Designing a minibinder against a bacterial GrpB family protein

The starting design is a 65-residue helical minibinder that sits against its target, a GrpB family protein, mainly through its second and fourth helices and a short C-terminal tail. However plausible they look, all the structures and binding effects described here are computed rather than measured.

Target sequence: MNIEVVEYDSKWECEFVKAKTFFTKLLNTIDIEIVHVGSTSVYKMWAKPILDIDIIVNDNEDKLKVIKKLESVGYKHLGNLNIEGREAFSYDYKNPYINWMNHHLYLCIRGNEHLNNHLLLKKHLIENEGDRIIYSNLKKKLSKKFSTDIDSYIDGKTQLITSFLQKEGVSEASLLKIKKVNLKDKI

Starting binder: MKDIFENLTPEEIIRELKNMFYLGGMSFEELRELLAGVNKSPEEIEKLFERVKESMLRLWRKFDF

This is the structural model for those sequences.
Amino acid sequence: MNIEVVEYDSKWECEFVKAKTFFTKLLNTIDIEIVHVGSTSVYKMWAKPILDIDIIVNDNEDKLKVIKKLESVGYKHLGNLNIEGREAFSYDYKNPYINWMNHHLYLCIRGNEHLNNHLLLKKHLIENEGDRIIYSNLKKKLSKKFSTDIDSYIDGKTQLITSFLQKEGVSEASLLKIKKVNLKDKI
Amino acid sequence: MKDIFENLTPEEIIRELKNMFYLGGMSFEELRELLAGVNKSPEEIEKLFERVKESMLRLWRKFDF
């Protein structure tokens, strides 16, 4: 399977709305927020056609409730993957409840550093056309250079992504943490 | 189904399955079903599954946007 980076598609917003509507109904007894993050959430950004969706809860008790609800509709809990306050999920390609495009789903406790970095990076790229163009061009270049190597593709983006977060005031300690996690396997 | 991995090294198989998981949307259960069709011993298949699983979980840990 090849890495595909495509021009911004306004259907991505419609597809996110389908997912948000489903999760809102599923989780209607829990105080949650559902946000569209990642490059598909940024107007005119080139991206892989994969939604990034963060579900936000207020505490660990509600996190556990949401996990059970997601599992009841065929999501598979991958765990926090050593990232405190963030849970990851996969799903079967044939899942009958999922009627929107391919997506990466995370469940985050409000104030989680990973969530905050997603939101800051989204804000930065919406507000800074120059950096948006630079990032789109880098992704197109990397997808050609590393067409079947997703680790190298993500690693190639890491320095630019952290430079954007630095412009938004993210601490050097937090930036180093991102670099260590992303680039650890390159050593 | 034909073994679409017939001429691939273990490392190439791991990369393809990791890409299918991360880029294509799939579960570990579906991944195991794909590996059941690979023309290799059950022991080799289990070793490949564990390597793909480990590699995929490390990938999901990465910060990406």

On the binder's second helix, Y22 lies against the target's H104, I150 and I154, and the following loop runs beside target Y91 and D92. From the fourth helix, W60 rests on target strands bearing L78, A88 and Y106. The tail, K62 to F65, lays charged and aromatic side chains among the target's helices. Each trial is compared with the baseline, the best design so far.

Trial 1. R61Q+F63L alters the end of the fourth helix and the tail. Binder R61 lies along the target's L81, I83 and V181, while F63 occupies a pocket lined by H114, N117, H118, L121, I161 and I178. Predicted binding is about unchanged, and the baseline stays. Q61 touches only target L81, hydrogen-bonding to its backbone, and L63 retains N117, I161 and I178. Leucine probably covers enough of the pocket's hydrophobic lining.

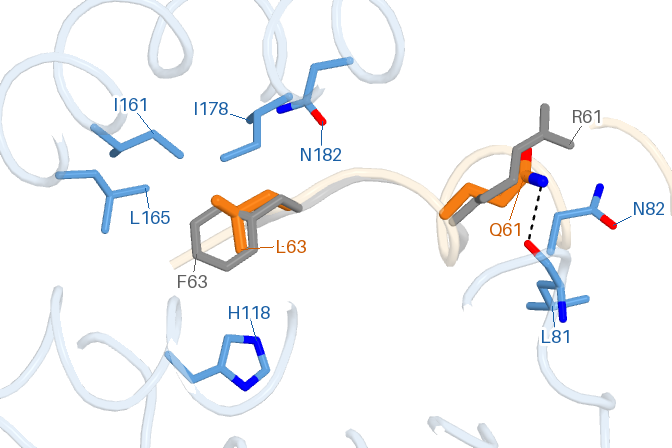
R61Q+F63L near target L81, I161 and I178, with old side chains in gray, new ones in orange and target residues in blue. In every panel, a dashed line is a polar contact in that particular model; only those that persist from model to model count as bonds in the text.

Trial 2. The edits are S27T+M56F. Loop residue S27 hydrogen-bonds to the target's D92 and pairs backbones with Y91; M56, in the fourth helix, has no lasting target contact. The pair is predicted to impair binding and is dropped. T27 touches D92 without either bond, and F56 still makes no steady contact. Branching may disturb the loop, or the ring may upset the binder's own packing; the trial cannot separate these.

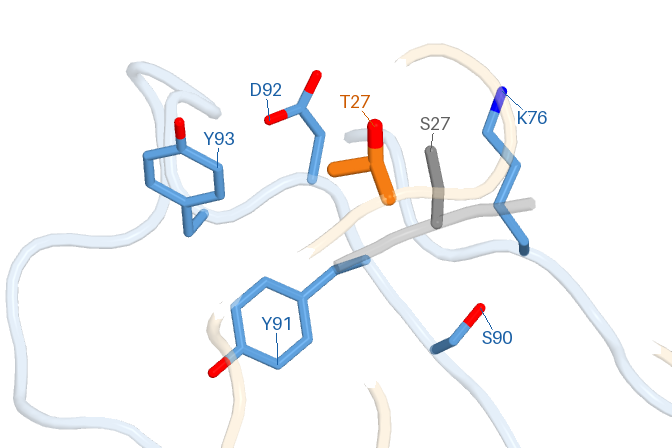
S27T beside target Y91 and D92.

Trial 3. K62V replaces a tail lysine that forms salt bridges with the target's D151 and D155 and hydrogen-bonds to the backbone of N182. This design is predicted to bind far worse and is discarded. V62 still touches target I154 and N182 but makes none of those polar links. Binder R58 picks up D151 and N182 without rescuing the design, suggesting that the acidic patch needs a positive charge delivered from position 62.

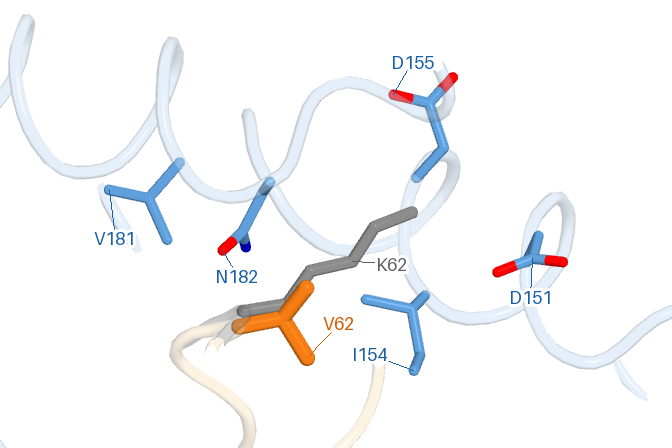
K62V facing target D151, D155 and N182.

Trial 4. F63M puts a flexible side chain where the ring sits among the target's H114, H118, L121 and I161. Binding is predicted to stay much the same, so F63 remains. M63 reaches target H114, N117, H118 and I178, though not L121 or I161. The pocket appears to accept hydrophobic side chains of different shapes.

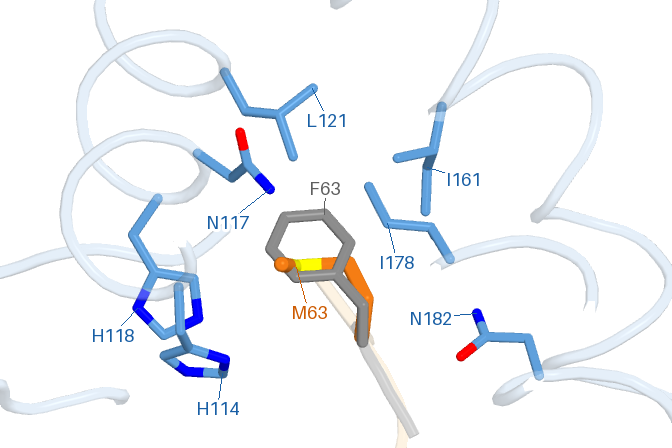
F63M among target H114, H118, L121 and I178.

Trial 5. S27A+F65L removes the loop hydroxyl that bonds to target D92 and shrinks the terminal ring, which nestles against G38, S39, V42, H118, L121, K122 and L125. The prediction is essentially level, and neither edit is kept. L65 holds target G38, S39, H118 and L121 and adds D52, so a smaller hydrophobe may suffice. A27 loses the same hydrogen bonds as T27, making their loss an incomplete explanation for trial 2.

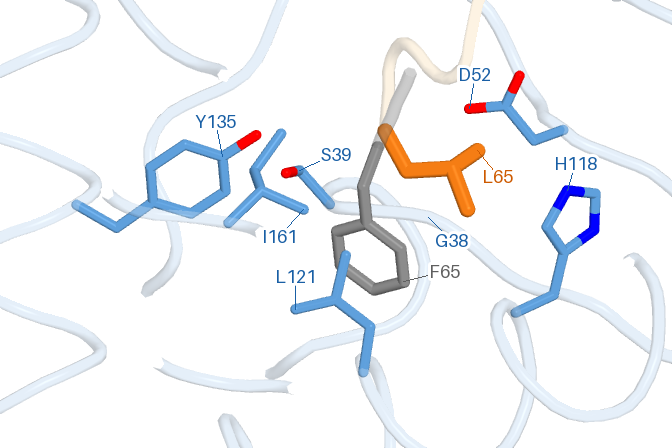
F65L near target G38, S39, H118 and L121.

Trial 6. In L23D+R61Q, the second helix gives up a leucine touching the target's M1, I3 and K48, and the fourth an arginine touching L81, I83 and V181. No clear change in binding is predicted, and the baseline stands. D23 forms a salt bridge with target K48, while binder D64 loses its own bridge to that lysine. Q61 bonds to the target's L81 backbone. Trading one salt bridge for another may yield little.

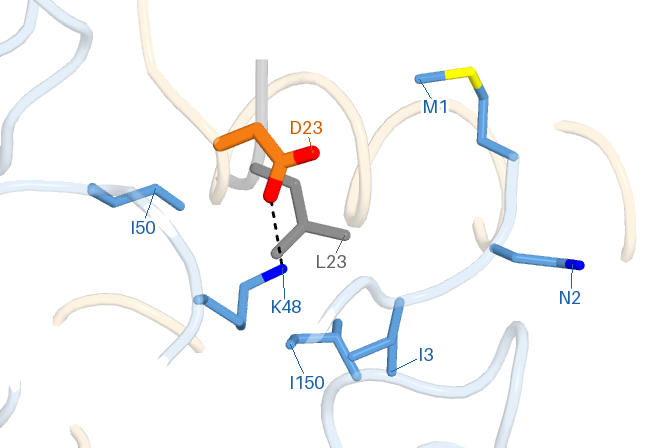
L23D near target I3, K48 and I50.

Trial 7. M26Y changes a loop methionine that only grazes the target's S90 and Y91. The edit is predicted to improve binding and joins the baseline. Y26 lies against target Y93, and binder G25 gains a backbone hydrogen bond to the same residue. That bond also appeared in trials 5 and 6 without a net gain, so the added aromatic contact is the likelier explanation.

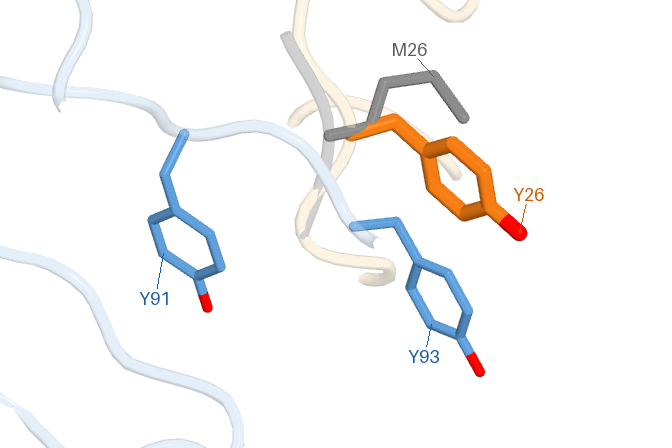
M26Y beside target Y91 and Y93.

Trial 8. F63L now comes alone, replacing the ring in the target pocket between H114, H118 and I161. Predicted binding holds steady, and the edit is not adopted. L63 gives up the target's histidines but touches N117, L121, I161 and I178. Like phenylalanine and methionine, it keeps a backbone hydrogen bond to target N182, which may help explain the tolerance.

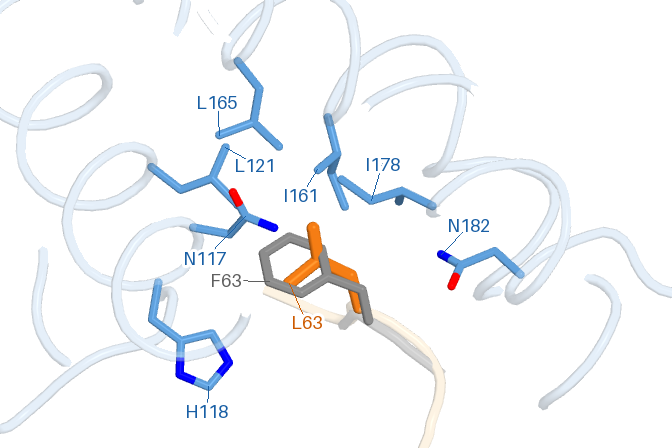
F63L among target N117, L121, I161 and I178.

Trial 9. R61Q, also alone, shortens an arginine that here bonds to the target's L81 backbone and lies on L81, I83 and V181. The design is predicted to bind about as well, and R61 stays. Q61 preserves all of this except the I83 contact. Arginine had no salt bridge here, so its charge is probably dispensable.

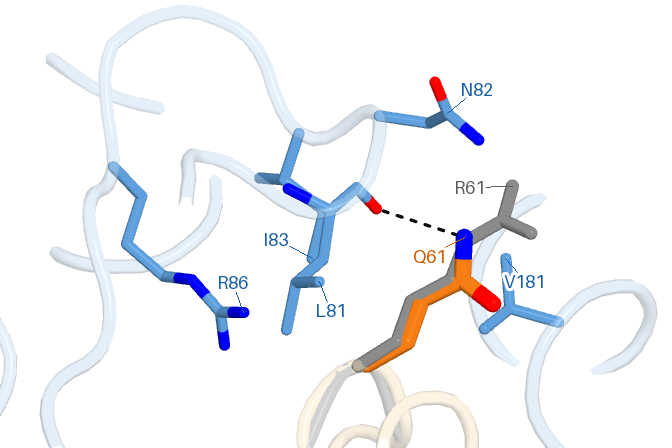
R61Q near target L81, I83 and V181.

Trial 10. E16Q+L23D changes the second helix, where E16 bonds to the backbone of target M1 and L23 touches I3, K48, I50 and I150. Together they are predicted to improve binding, and both enter the baseline. Q16 keeps its hold on M1. D23 again takes target K48 from binder D64, but now also hydrogen-bonds to H104, and binder R15 gains a salt bridge with target D149. These polar links may account for the gain, though neither edit has been isolated and L23D brought no net benefit in trial 6.

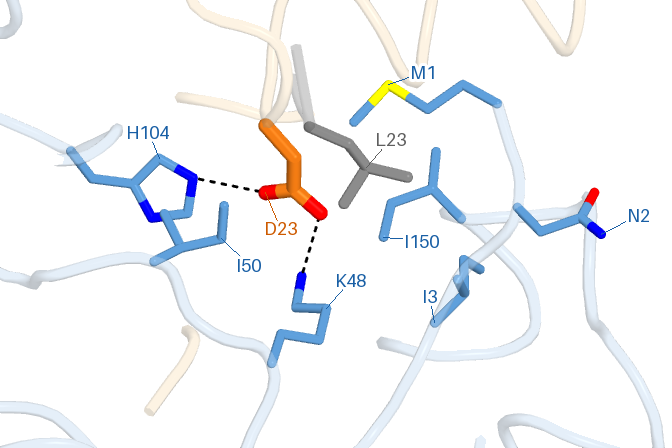
L23D near target K48, I50 and H104.

Trial 11. N19H+F28L replaces a second-helix asparagine that bonds to the backbones of target M1 and T148, and a third-helix phenylalanine that just brushes L78. Predicted binding hardly moves, and both edits are left behind. H19 loses those bonds but lies against target M1, I3 and I150, perhaps a fair exchange. L28 makes no lasting target contact.

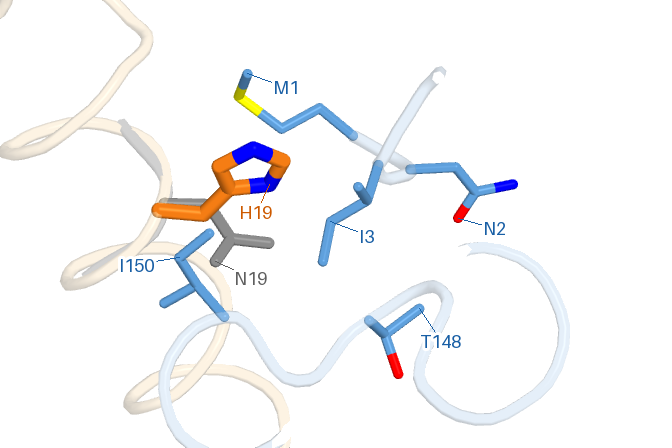
N19H near target M1, I3 and T148.

Trial 12. W60H shrinks the fourth-helix ring that spreads across the target's L78, A88, F89, H104 and Y106. The predicted result is a tie, so W60 is retained. H60 loses target F89 and H104 but keeps the other contacts and the backbone bond to R86. A new hydrogen bond to Y106 may offset the smaller surface.

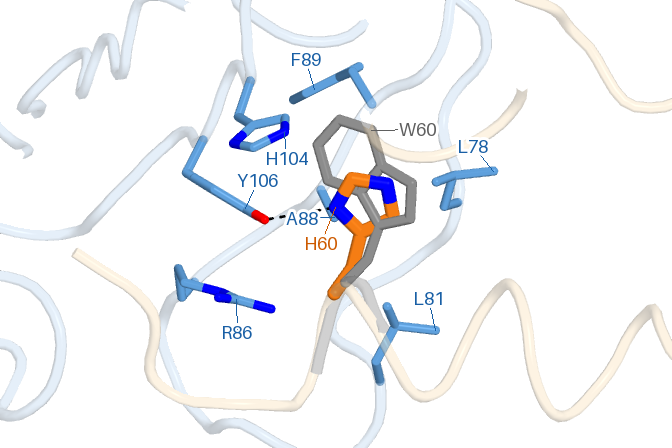
W60H against target L78, A88 and Y106.

Trial 13. R61Q returns on the current baseline, where the arginine still touches target L81, I83 and V181. Binding is predicted to be comparable, and the baseline is unchanged. Q61 again keeps L81 and V181 while releasing I83, supporting the idea that a long, neutral polar side chain serves here too.

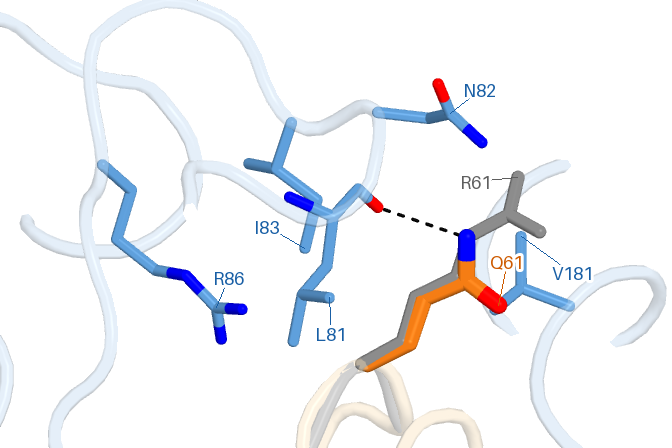
R61Q beside target L81 and V181.

Trial 14. K62N puts a short amide in place of the lysine bridging the target's D151 and D155. It is predicted to bind worse and is set aside. N62 touches target I154 and N182, but the salt bridges and the hydrogen bond to N182 disappear. Taken with valine, this suggests that polarity alone cannot replace lysine's reach and charge.

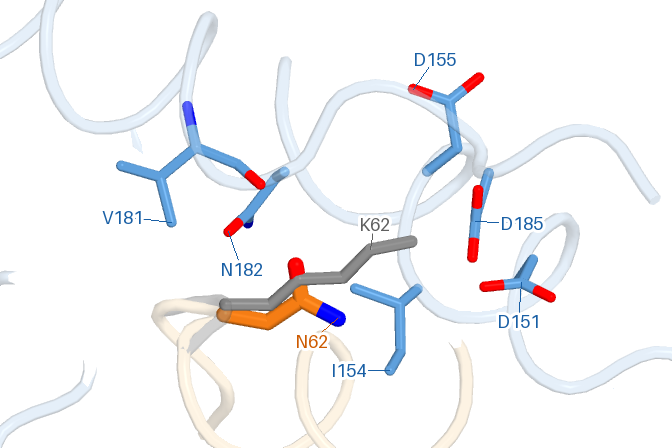
K62N facing target D151, D155 and N182.

Trial 15. N19I+E30T edits the asparagine bonded to target M1 and T148, and a third-helix glutamate that bonds to the backbones of Y93 and K94 while lying close to acidic D92. The pair leaves predicted binding roughly where it was and is not carried forward. I19 rests on target M1, I3, T148 and I150, and T30 hydrogen-bonds to D92 and K94. Added packing and relief of charge repulsion may balance the lost bonds.

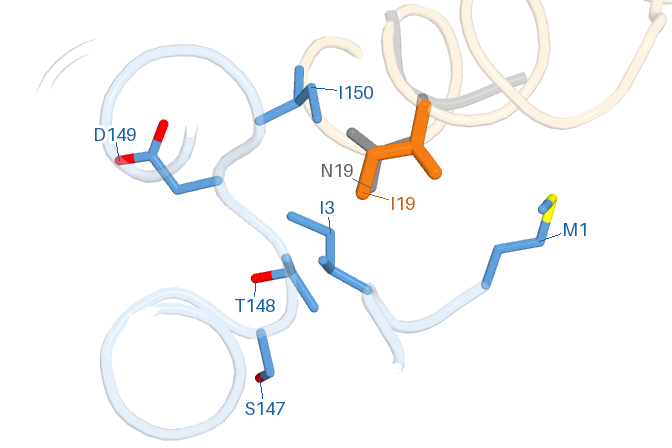
N19I among target M1, I3, T148 and I150.

Trial 16. G25V adds a side chain to the loop glycine whose backbone pairs with target Y93. The edit is predicted to impair binding severely, and G25 stays. V25 presses on target S90 and Y91 and pairs with Y91 instead, while binder Q16 and N19 lose packing against target M1. Valine probably cannot match glycine's backbone shape or close approach, and the disturbance seems to spread along the second helix.

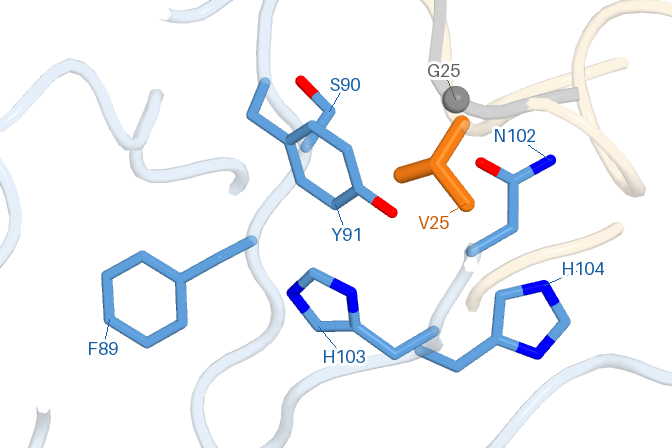
G25V near target S90 and Y91.

The best design is the baseline from trial 10. It carries E16Q+L23D+M26Y and is predicted to bind better than the start, with a confidently modelled interface.

Final binder: MKDIFENLTPEEIIRQLKNMFYDGGYSFEELRELLAGVNKSPEEIEKLFERVKESMLRLWRKFDF

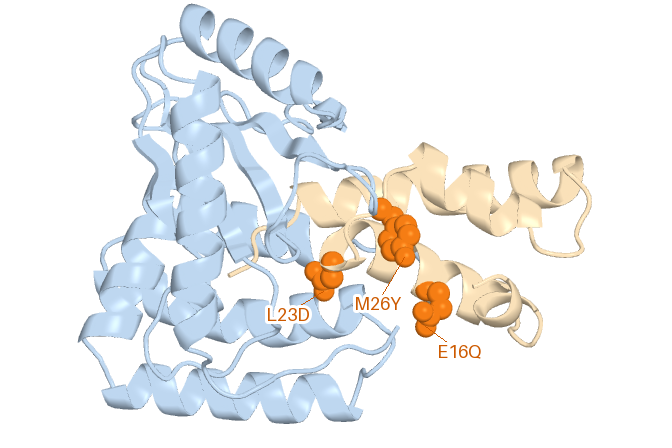
The final complex, with the target in pale blue, the binder in pale orange and the side chains that differ from the start as orange spheres.

The predictions favor a long, positive side chain at binder position 62, facing the target's D151 and D155, and glycine at 25 with tyrosine at 26 beside target Y93. They also favor Q16 and D23 as a pair, with the aspartate meeting target K48 and H104. Binder Y22 stays on target H104, I150 and I154, though its importance is untested.

The other main contacts look more forgiving. Position 63 accepts phenylalanine, leucine or methionine, 60 accepts tryptophan or histidine, and 61 accepts arginine or glutamine. Leucine at 65 and histidine or isoleucine at 19 are tolerated in the combinations tried. The changes to avoid, by these predictions, are a short neutral residue at 62, a branched side chain such as valine at 25, and the pairing S27T+M56F.